# A nanobody against a DUF3617 family protein

The starting design is a 123-residue nanobody that meets its target, a DUF3617 family protein from *Parvularcula marina*, mainly through the CDR2 and CDR3 loops. All structures and binding effects here are computed estimates, untested by experiment.

Target sequence: MSIFLGLLAGMTLLGQTDAGTLYARDFQGEFAPKGSCAMPTEHWVFTAREVTQGKIACQVASLSSQDGHVVVATRNCTKNGQPLPDRHYSLDLMSEDMVKVQVGETASLLQRCPTNR

Starting nanobody: QVKLEESGGGSVQAGGSLRLSCAASGHISDNYPMGWFRQVPGKEREGVARIDVRRGITWYADSVRDRFTISQDNAKNTVYLQMNSLKLEDTAIYYCTLVERSPGSLAYGTDVWGQGTQVTVSS

Predicted starting complex, target first:
């Protein structure tokens, strides 16, 4: 029963790419504004469990998508250990290695940082 | 806890060269971006150069680009700043810095600063 349901859900999800698949494919990784990957205060990380921006850290609570945009709802946000209100990150893929991240009224244009050499 | 010790400062005539060194205390296997800031008394600190060897990238302020080179040794516990074609406006206290990650997170946390080393460029 459950493996049959899992296969049906898997085929349906592949046909209608879900938020988790989009997030993992296009948005997980390390990012910064152009030329800033060595600058700690400009560094962003998106993982399955956490979103960070410099000294800000948030836990991923849920993912949703609309028209290829991904929204990461987070909770338990802190900045340098101090509590912050919950944040939502709206993600838009601009090109293969460039993403736009909107938080509230602020938008940031980020490029994917190089990984280990 | 990480400590940073700068060396290599001193006086030099304009057009000359100096090499600053910054040693992190202990052999740190988890390297984070390290770099140099400088401060002229009465002014705000300004970034000079940074290196992230894990990603193989560097950053330089426009005022020093092509004159200064940042590098890190193979053990990744010492950072160097080679300063060539020095100008009077390069006179400042130069600080080594490192930013550690927060415990249990990918966010950056504690800023670590060295004591500073004086560089004086004279005509």
């Amino acid at each position: 029963m459950s493996i049959f349901l899992g296969l049906l859900a898997g085929m349906t999800l592949l046909g209608q790419t879900d938020a988790g698949t989009l997030y993992a494919r296009d948005f997980q990784g390390e990012f910064a504004p152009k030329g800033s990957c060595a600058m700690p205060t400009e560094h962003w990380v998106f993982t399955a469990r956490e979103v960070t921006q410099g000294k800000i850290a948030c836990q991923v609570a849920s993912l949703s998508s609309q028209d290829g945009h991904v929204v990461v709802a987070t909770r338990n946000c802190t900045k340098n250990g101090q509590p912050l209100p919950d944040r939502h990150y709206s993600l838009d893929l601009m090109s293969e290695d460039m993403v736009k991240v909107q938080v509230g009224e602020t938008a940031s244009l980020l490029q994917r940082c190089p990984t280990n050499r | 806890q990480v400590k940073l010790e700068e060396s290599g400062g001193g006086s030099v005539q304009a057009g000359g060269s100096l090499r600053l060194s910054c040693a992190a205390s202990g052999h740190i296997s988890d390297n984070y971006p390290m770099g140099w800031f400088r401060q002229v008394p009465g002014k705000e600190r300004e970034g000079v150069a940074r290196i992230d060897v894990r990603r193989g990238i560097t950053w330089y302020a426009d005022s020093v680009r092509d004159r200064f080179t940042i590098s890190q040794d193979n053990a990744k516990n010492t950072v160097y700043l080679q300063m060539n074609s020095l100008k009077l406006e390069d006179t400042a206290i130069y600080y080594c810095t490192l930013v550690e990650r927060s415990p249990g997170s990918l966010a950056y946390g504690t800023d670590v600063w060295g004591q500073g080393t004086q560089v004086t460029v004279s005509s």

Numbering is sequential along each chain and follows no antibody scheme. The binder's Pro33, Arg50, Val99 and Tyr108 gather around target Pro40. CDR2 reaches the target's C-terminal tail and makes a salt bridge to its Glu30. CDR3 lies against the target's strands, contacting Val45, Glu50, Thr52 and Ala57, while binder Asp111 pairs with target Lys55.

## CDR3 and the patch around target Pro40

The first mutant, P103S, replaces a CDR3 proline that has no steady target contact. It is predicted to engage the target far less strongly than the starting design, which remains the running best. No reliable pose emerges. Contacts cannot explain this, but the rigid proline may hold the loop in shape.

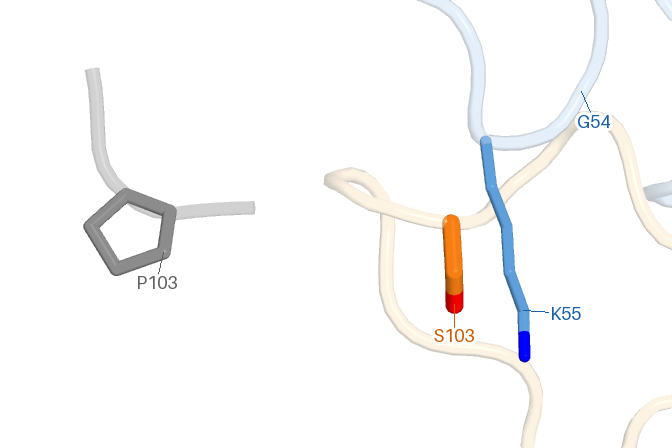
P103S overlaid on the earlier pose near target Gly54 and Lys55, with the old side chain gray, the new one orange and target residues blue. These views use one predicted model apiece and draw its polar contacts as dashes; the text follows the consensus of the predictions, so the two can differ.

P33D and V99S replace CDR1 and CDR3 residues that both rest on target Pro40. Together they yield a binder predicted to grip far more firmly, and it becomes the running best. Asp33 has no steady contact and Ser99 only grazes Pro40, but the pose shifts. Framework Phe37 now meets target Met39 and Pro40, and binder Ile57 meets target Thr115. Binder Arg50 leaves target Met39, and binder Arg54 leaves target Asn116. The new seating may explain the gain, though neither substitution can be credited alone.

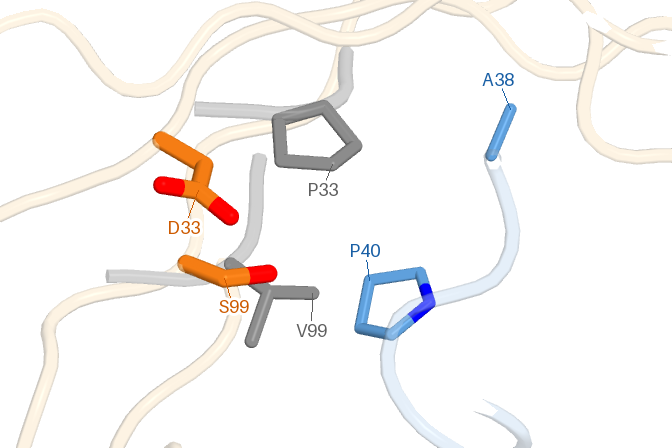
P33D and V99S with target Ala38 and Pro40.

## CDR3 along the target's strands

Binder Ala107 sits against target Thr52, Lys55 and Ala57. Its neighbor Tyr108 touches target Pro40 and Gly54 and shares a backbone hydrogen bond with the latter. The predicted effect of A107V with Y108G is much weaker binding, and the pair is dropped. No dependable pose remains. Valine might crowd the strands, while glycine removes the ring and loosens the backbone.

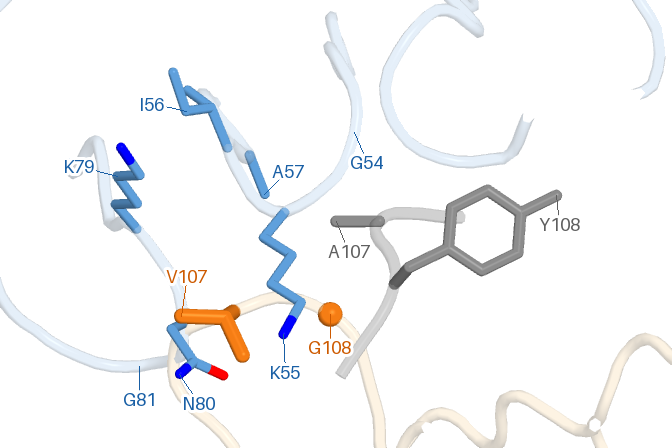
A107V and Y108G overlaid on the earlier pose near target Gly54, Lys55 and Ala57.

Next come I57T, at the CDR2 contact with target Thr115, and Y108W, at the contact with target Pro40 and Gly54. Predicted binding worsens sharply, so neither is kept. The complex has no well-defined pose. Reduced hydrophobic contact at 57 or an oversized ring at 108 could be responsible.

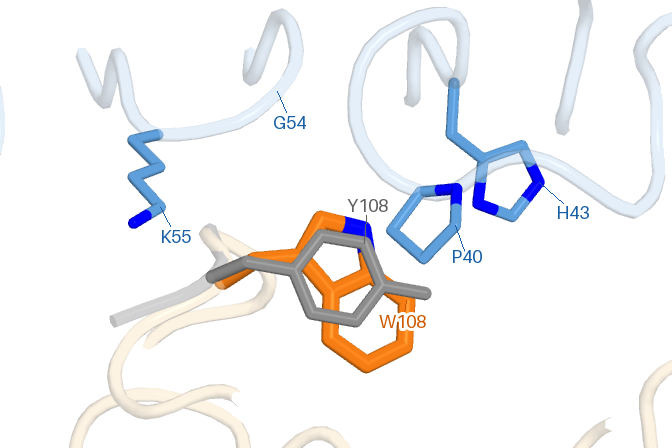
Y108W with target Pro40, His43, Gly54 and Lys55.

S105N lengthens a side chain that hydrogen-bonds to target Glu50. The modeled mutant engages the target less strongly than the running best and is set aside. Asn105 lies against target Ala57 instead, and binder Leu106 gains packing with Glu50. These contacts apparently cannot replace the bond from serine's short hydroxyl group.

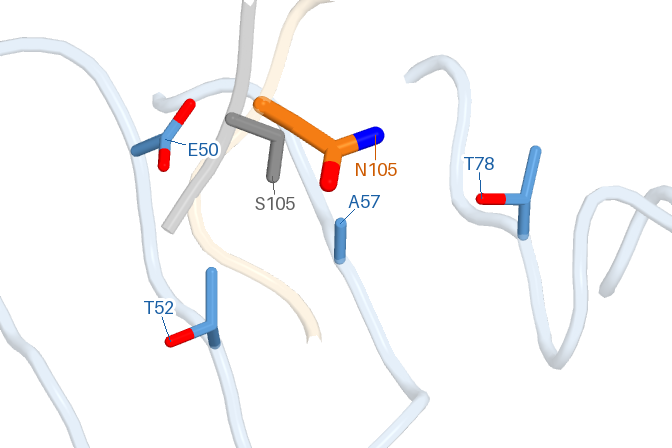
S105N with target Glu50, Thr52 and Ala57.

S105A removes that hydroxyl, while L106F enlarges a residue that touches target Val45 and bonds through its backbone to Glu50. The pair yields a binder expected to grip far less firmly, and it is discarded. No pose is convincing. Loss of the serine bond is a plausible cause, but the two effects are not separated.

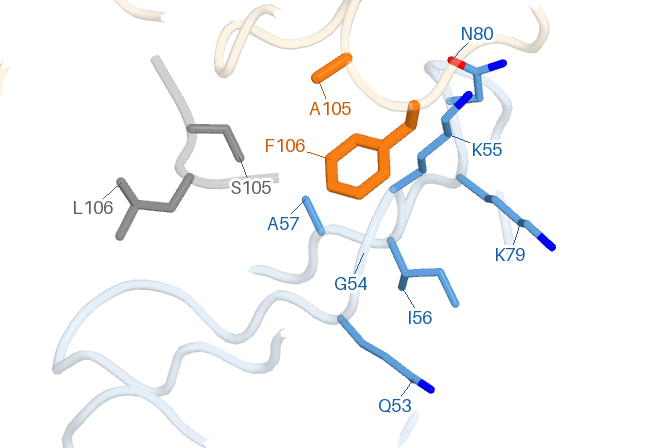
S105A and L106F overlaid on the earlier pose near target Gly54, Lys55 and Ala57.

Y108L puts an aliphatic side chain in place of the ring on target Pro40 and Gly54. The expected effect is weaker binding, so tyrosine stays. Leu108 preserves the Pro40 contact and the backbone bond but no longer packs against Gly54, and binder Ala107 loses target Lys55. A flat ring probably covers glycine's exposed backbone better than a branched chain does.

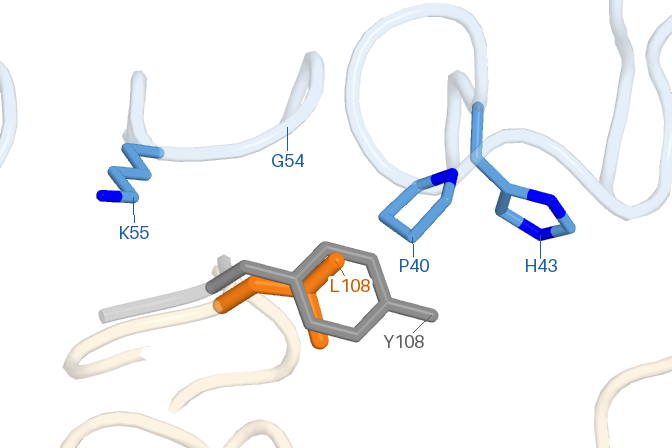
Y108L with target Pro40, His43, Gly54 and Lys55.

Y108R replaces the same ring with a long, positively charged side chain. Predicted binding again worsens, and the substitution is not kept. Arg108 retains Pro40 and the backbone bond and adds a hydrogen bond to target His43. However, the Gly54 packing goes, as do both the Ala107 contact and the Asp111 salt bridge with target Lys55. A positive charge may be unwelcome so near that lysine.

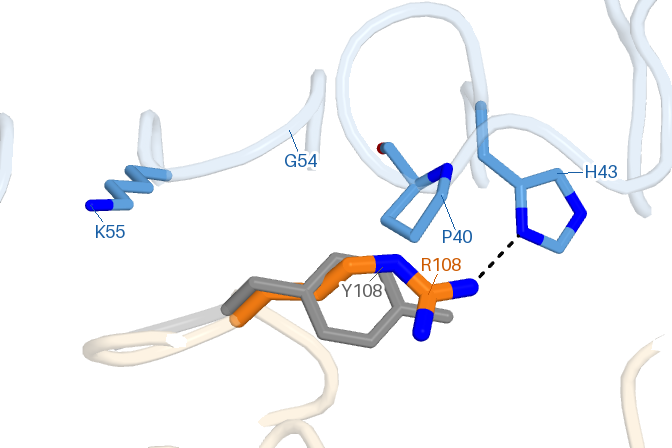
Y108R with target Pro40, His43, Gly54 and Lys55.

R50S shortens a CDR2 residue lying on target Ala38 and Pro40, and A107I adds bulk against target Thr52, Lys55 and Ala57. This mutant is predicted to engage far less strongly than the running best, which stands. Its placement is uncertain, and a gap at 50, crowding at 107 or both could be the reason.

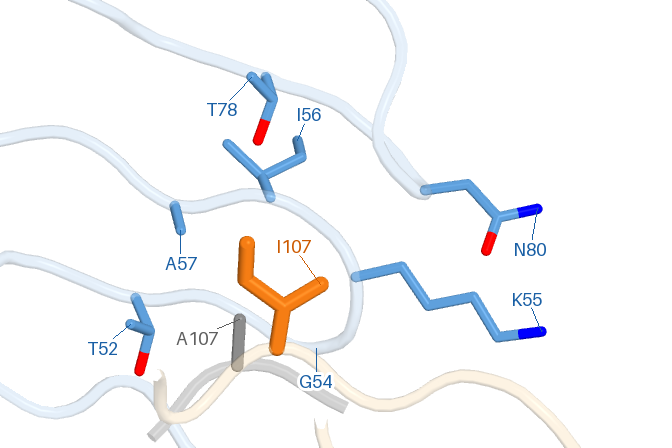
A107I with target Thr52, Lys55 and Ala57.

A107S adds only a hydroxyl to the alanine facing those same strand residues. It yields a binder predicted to grip about as firmly as the running best, so alanine is retained. Ser107 keeps the same partners, suggesting that a small side chain fits here whether or not it is polar.

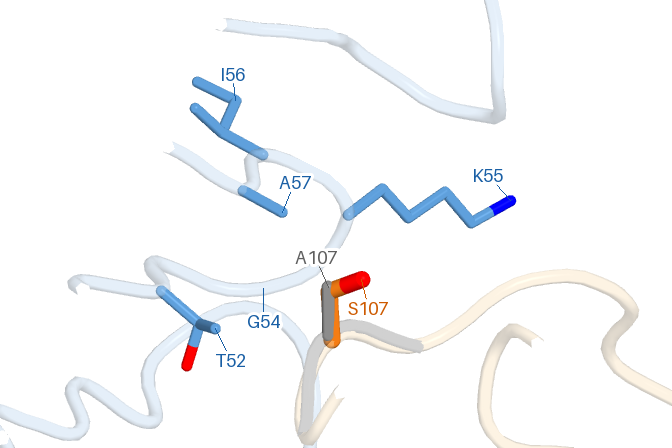
A107S with target Thr52, Lys55 and Ala57.

L106F, at the contact with target Val45 and Glu50, is now paired with Y108N, at target Pro40 and Gly54. The computed effect is far weaker binding, and the pair is dropped. No trustworthy pose results. The single substitutions at 108 make loss of the tyrosine a reasonable suspect.

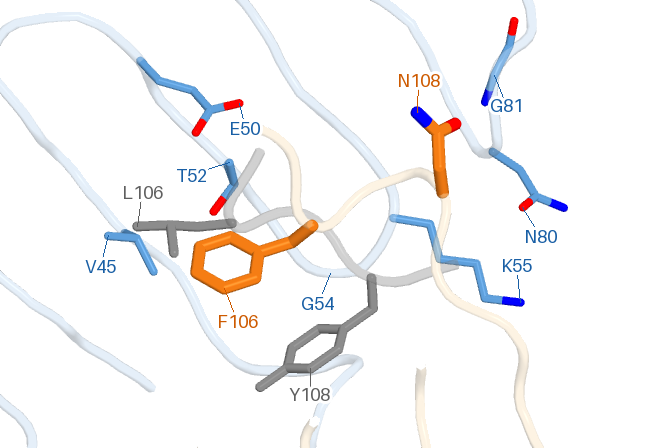
L106F and Y108N overlaid on the earlier pose near target Val45, Glu50 and Gly54.

## The target's tail and Asn80 loop

Binder Thr58 only brushes target Pro114, Asn116 and Arg117, and binder Ser102 has no steady partner. With T58R and S102Y, predicted binding improves, giving a new running best. Tyr102 lies against target Asn80 and hydrogen-bonds to the backbone of Asn80 and Gly81, while Arg58 merely skims the tail. Binder Trp59 trades target Cys113 for packing and a hydrogen bond with Pro114, and binder Ala107 loses target Lys55. The added loop contact may well help, although neither substitution is isolated.

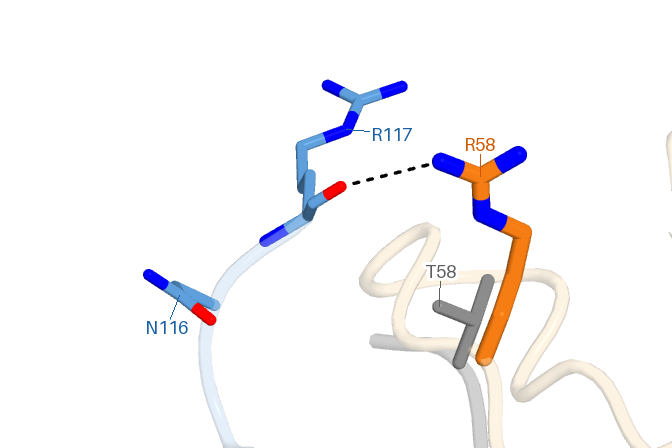
T58R with target Asn116 and Arg117.

Y102W replaces the tyrosine bonded to that loop with a larger ring system. The mutant is predicted to engage the target more strongly than the running best and takes its place. Trp102 gives up the hydrogen bonding but packs against both target Asn80 and Gly81. Broad, flat contact seems to matter more here than a hydroxyl.

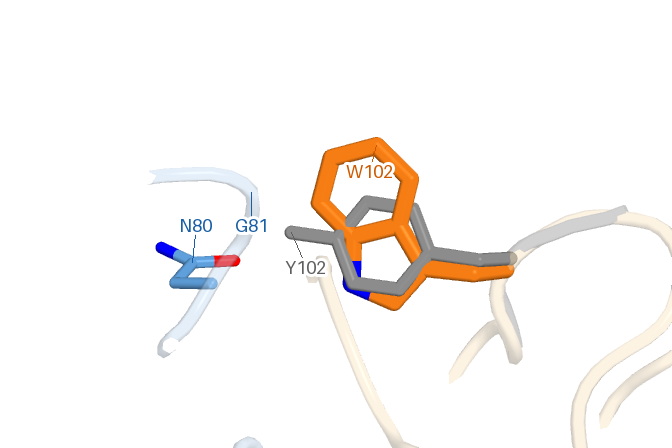
Y102W with target Asn80 and Gly81.

## The CDR2 and CDR3 contact surfaces

R50F puts an aromatic ring where arginine lies along target Ala38 and Pro40. It yields a binder expected to grip far less firmly, so arginine stays. No clear pose survives. The rigid ring may be unable to follow the surface as arginine's flexible chain does, or the charge may have a role that the contacts do not reveal.

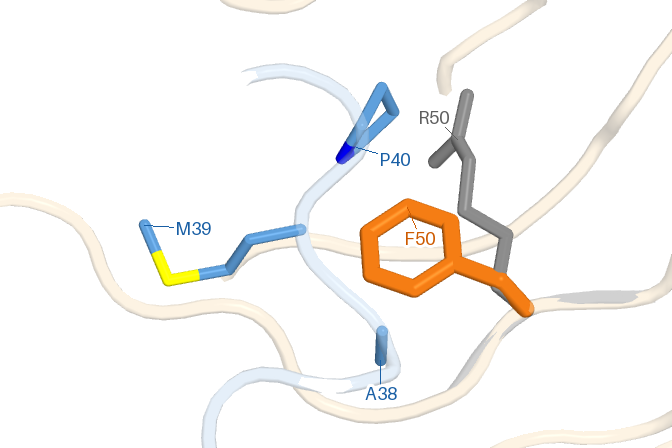
R50F overlaid on the earlier pose near target Ala38, Met39 and Pro40.

The following mutant combines R50F with A107S, at the alanine now touching target Thr52 and Ala57. The predicted effect is again much weaker binding, and the mutant is discarded. The pose is unresolved. Since A107S was about neutral earlier and R50F is damaging alone, the phenylalanine is the probable cause.

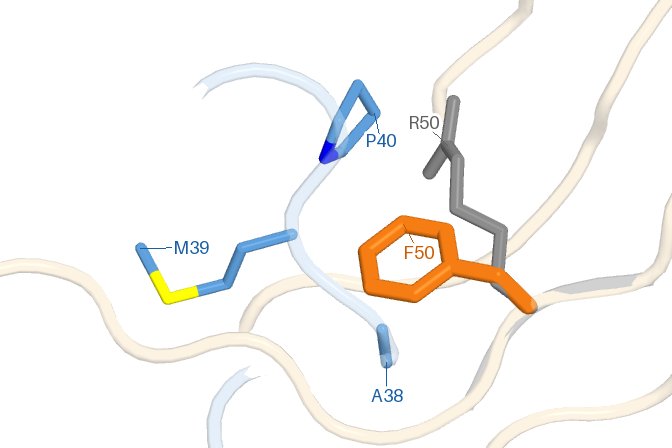
R50F overlaid on the earlier pose beside target Ala38, Met39 and Pro40.

L106F is now made alone, replacing the leucine that touches target Val45 and bonds through its backbone to Glu50. Predicted binding improves, and this becomes the running best. Phe106 keeps both interactions and extends to target Thr47 and Thr52, whose methyl groups plausibly offer the ring a nonpolar surface. The earlier losses with L106F may therefore stem from its partner substitutions, although the surrounding design has also changed.

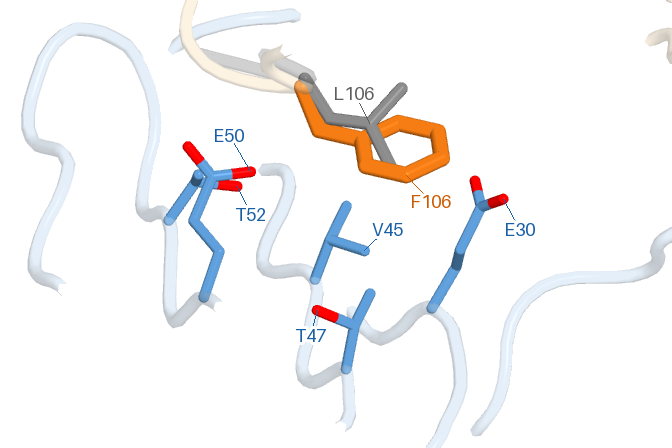
L106F with target Val45, Thr47, Glu50 and Thr52.

Y108K exchanges the ring on target Pro40 and Gly54 for a flexible, charged chain. The modeled mutant engages far less strongly than the running best and is not kept. It has no reliable pose. Like arginine, lysine removes the aromatic ring and may place positive charge too near target Lys55.

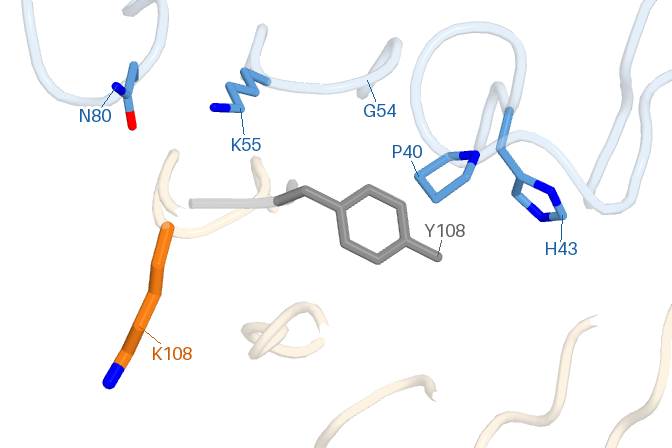
Y108K overlaid on the earlier pose near target Pro40, Gly54 and Lys55.

In the running best, binder Arg58 now hydrogen-bonds to the backbone of target Arg117. R58Q yields a binder predicted to grip about as firmly, and arginine is retained. Gln58 loses that bond and only grazes target Pro114, so the bond probably contributes little.

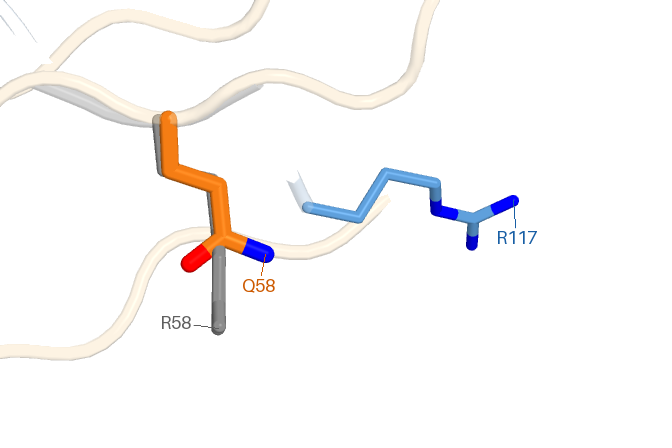
R58Q with target Arg117.

## What the target wants from a binder

The best design carries P33D, T58R, V99S, S102W and L106F. It has a confidently modeled interface and is predicted to bind far better than the starting nanobody.

Final nanobody: QVKLEESGGGSVQAGGSLRLSCAASGHISDNYDMGWFRQVPGKEREGVARIDVRRGIRWYADSVRDRFTISQDNAKNTVYLQMNSLKLEDTAIYYCTLSERWPGSFAYGTDVWGQGTQVTVSS

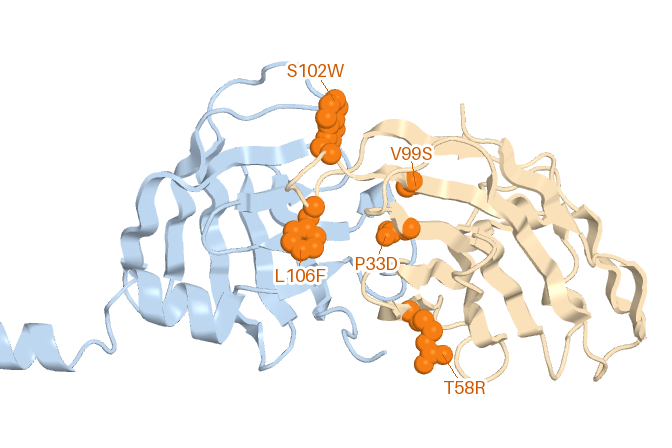
The final complex, with the target pale blue, the binder pale orange and side chains that differ from the start as orange spheres.

The predictions favor aromatic rings at distinct CDR3 sites: Trp102 on target Asn80 and Gly81, Phe106 on target Val45, Thr47 and Thr52, and Tyr108 on target Pro40 and Gly54. Elsewhere in that loop, they favor proline at 103, serine at 105 to bond with target Glu50, and a small residue at 107.

Around target Pro40, they favor binder Arg50 and the seating obtained with Asp33 and Ser99 together, which brings in framework Phe37. Binder Ile57 and Trp59 pack against the target's tail, while position 58 accepts arginine or glutamine. Salt bridges join binder Arg55, Asp62 and Asp111 to target Glu30, Lys34 and Lys55, respectively, though none of these binder residues is varied.

The predictions argue against serine at 103, asparagine at 105, phenylalanine at 50, and aliphatic or positively charged replacements for Tyr108. Branched side chains at 107 also look risky, but that evidence comes only from double mutants.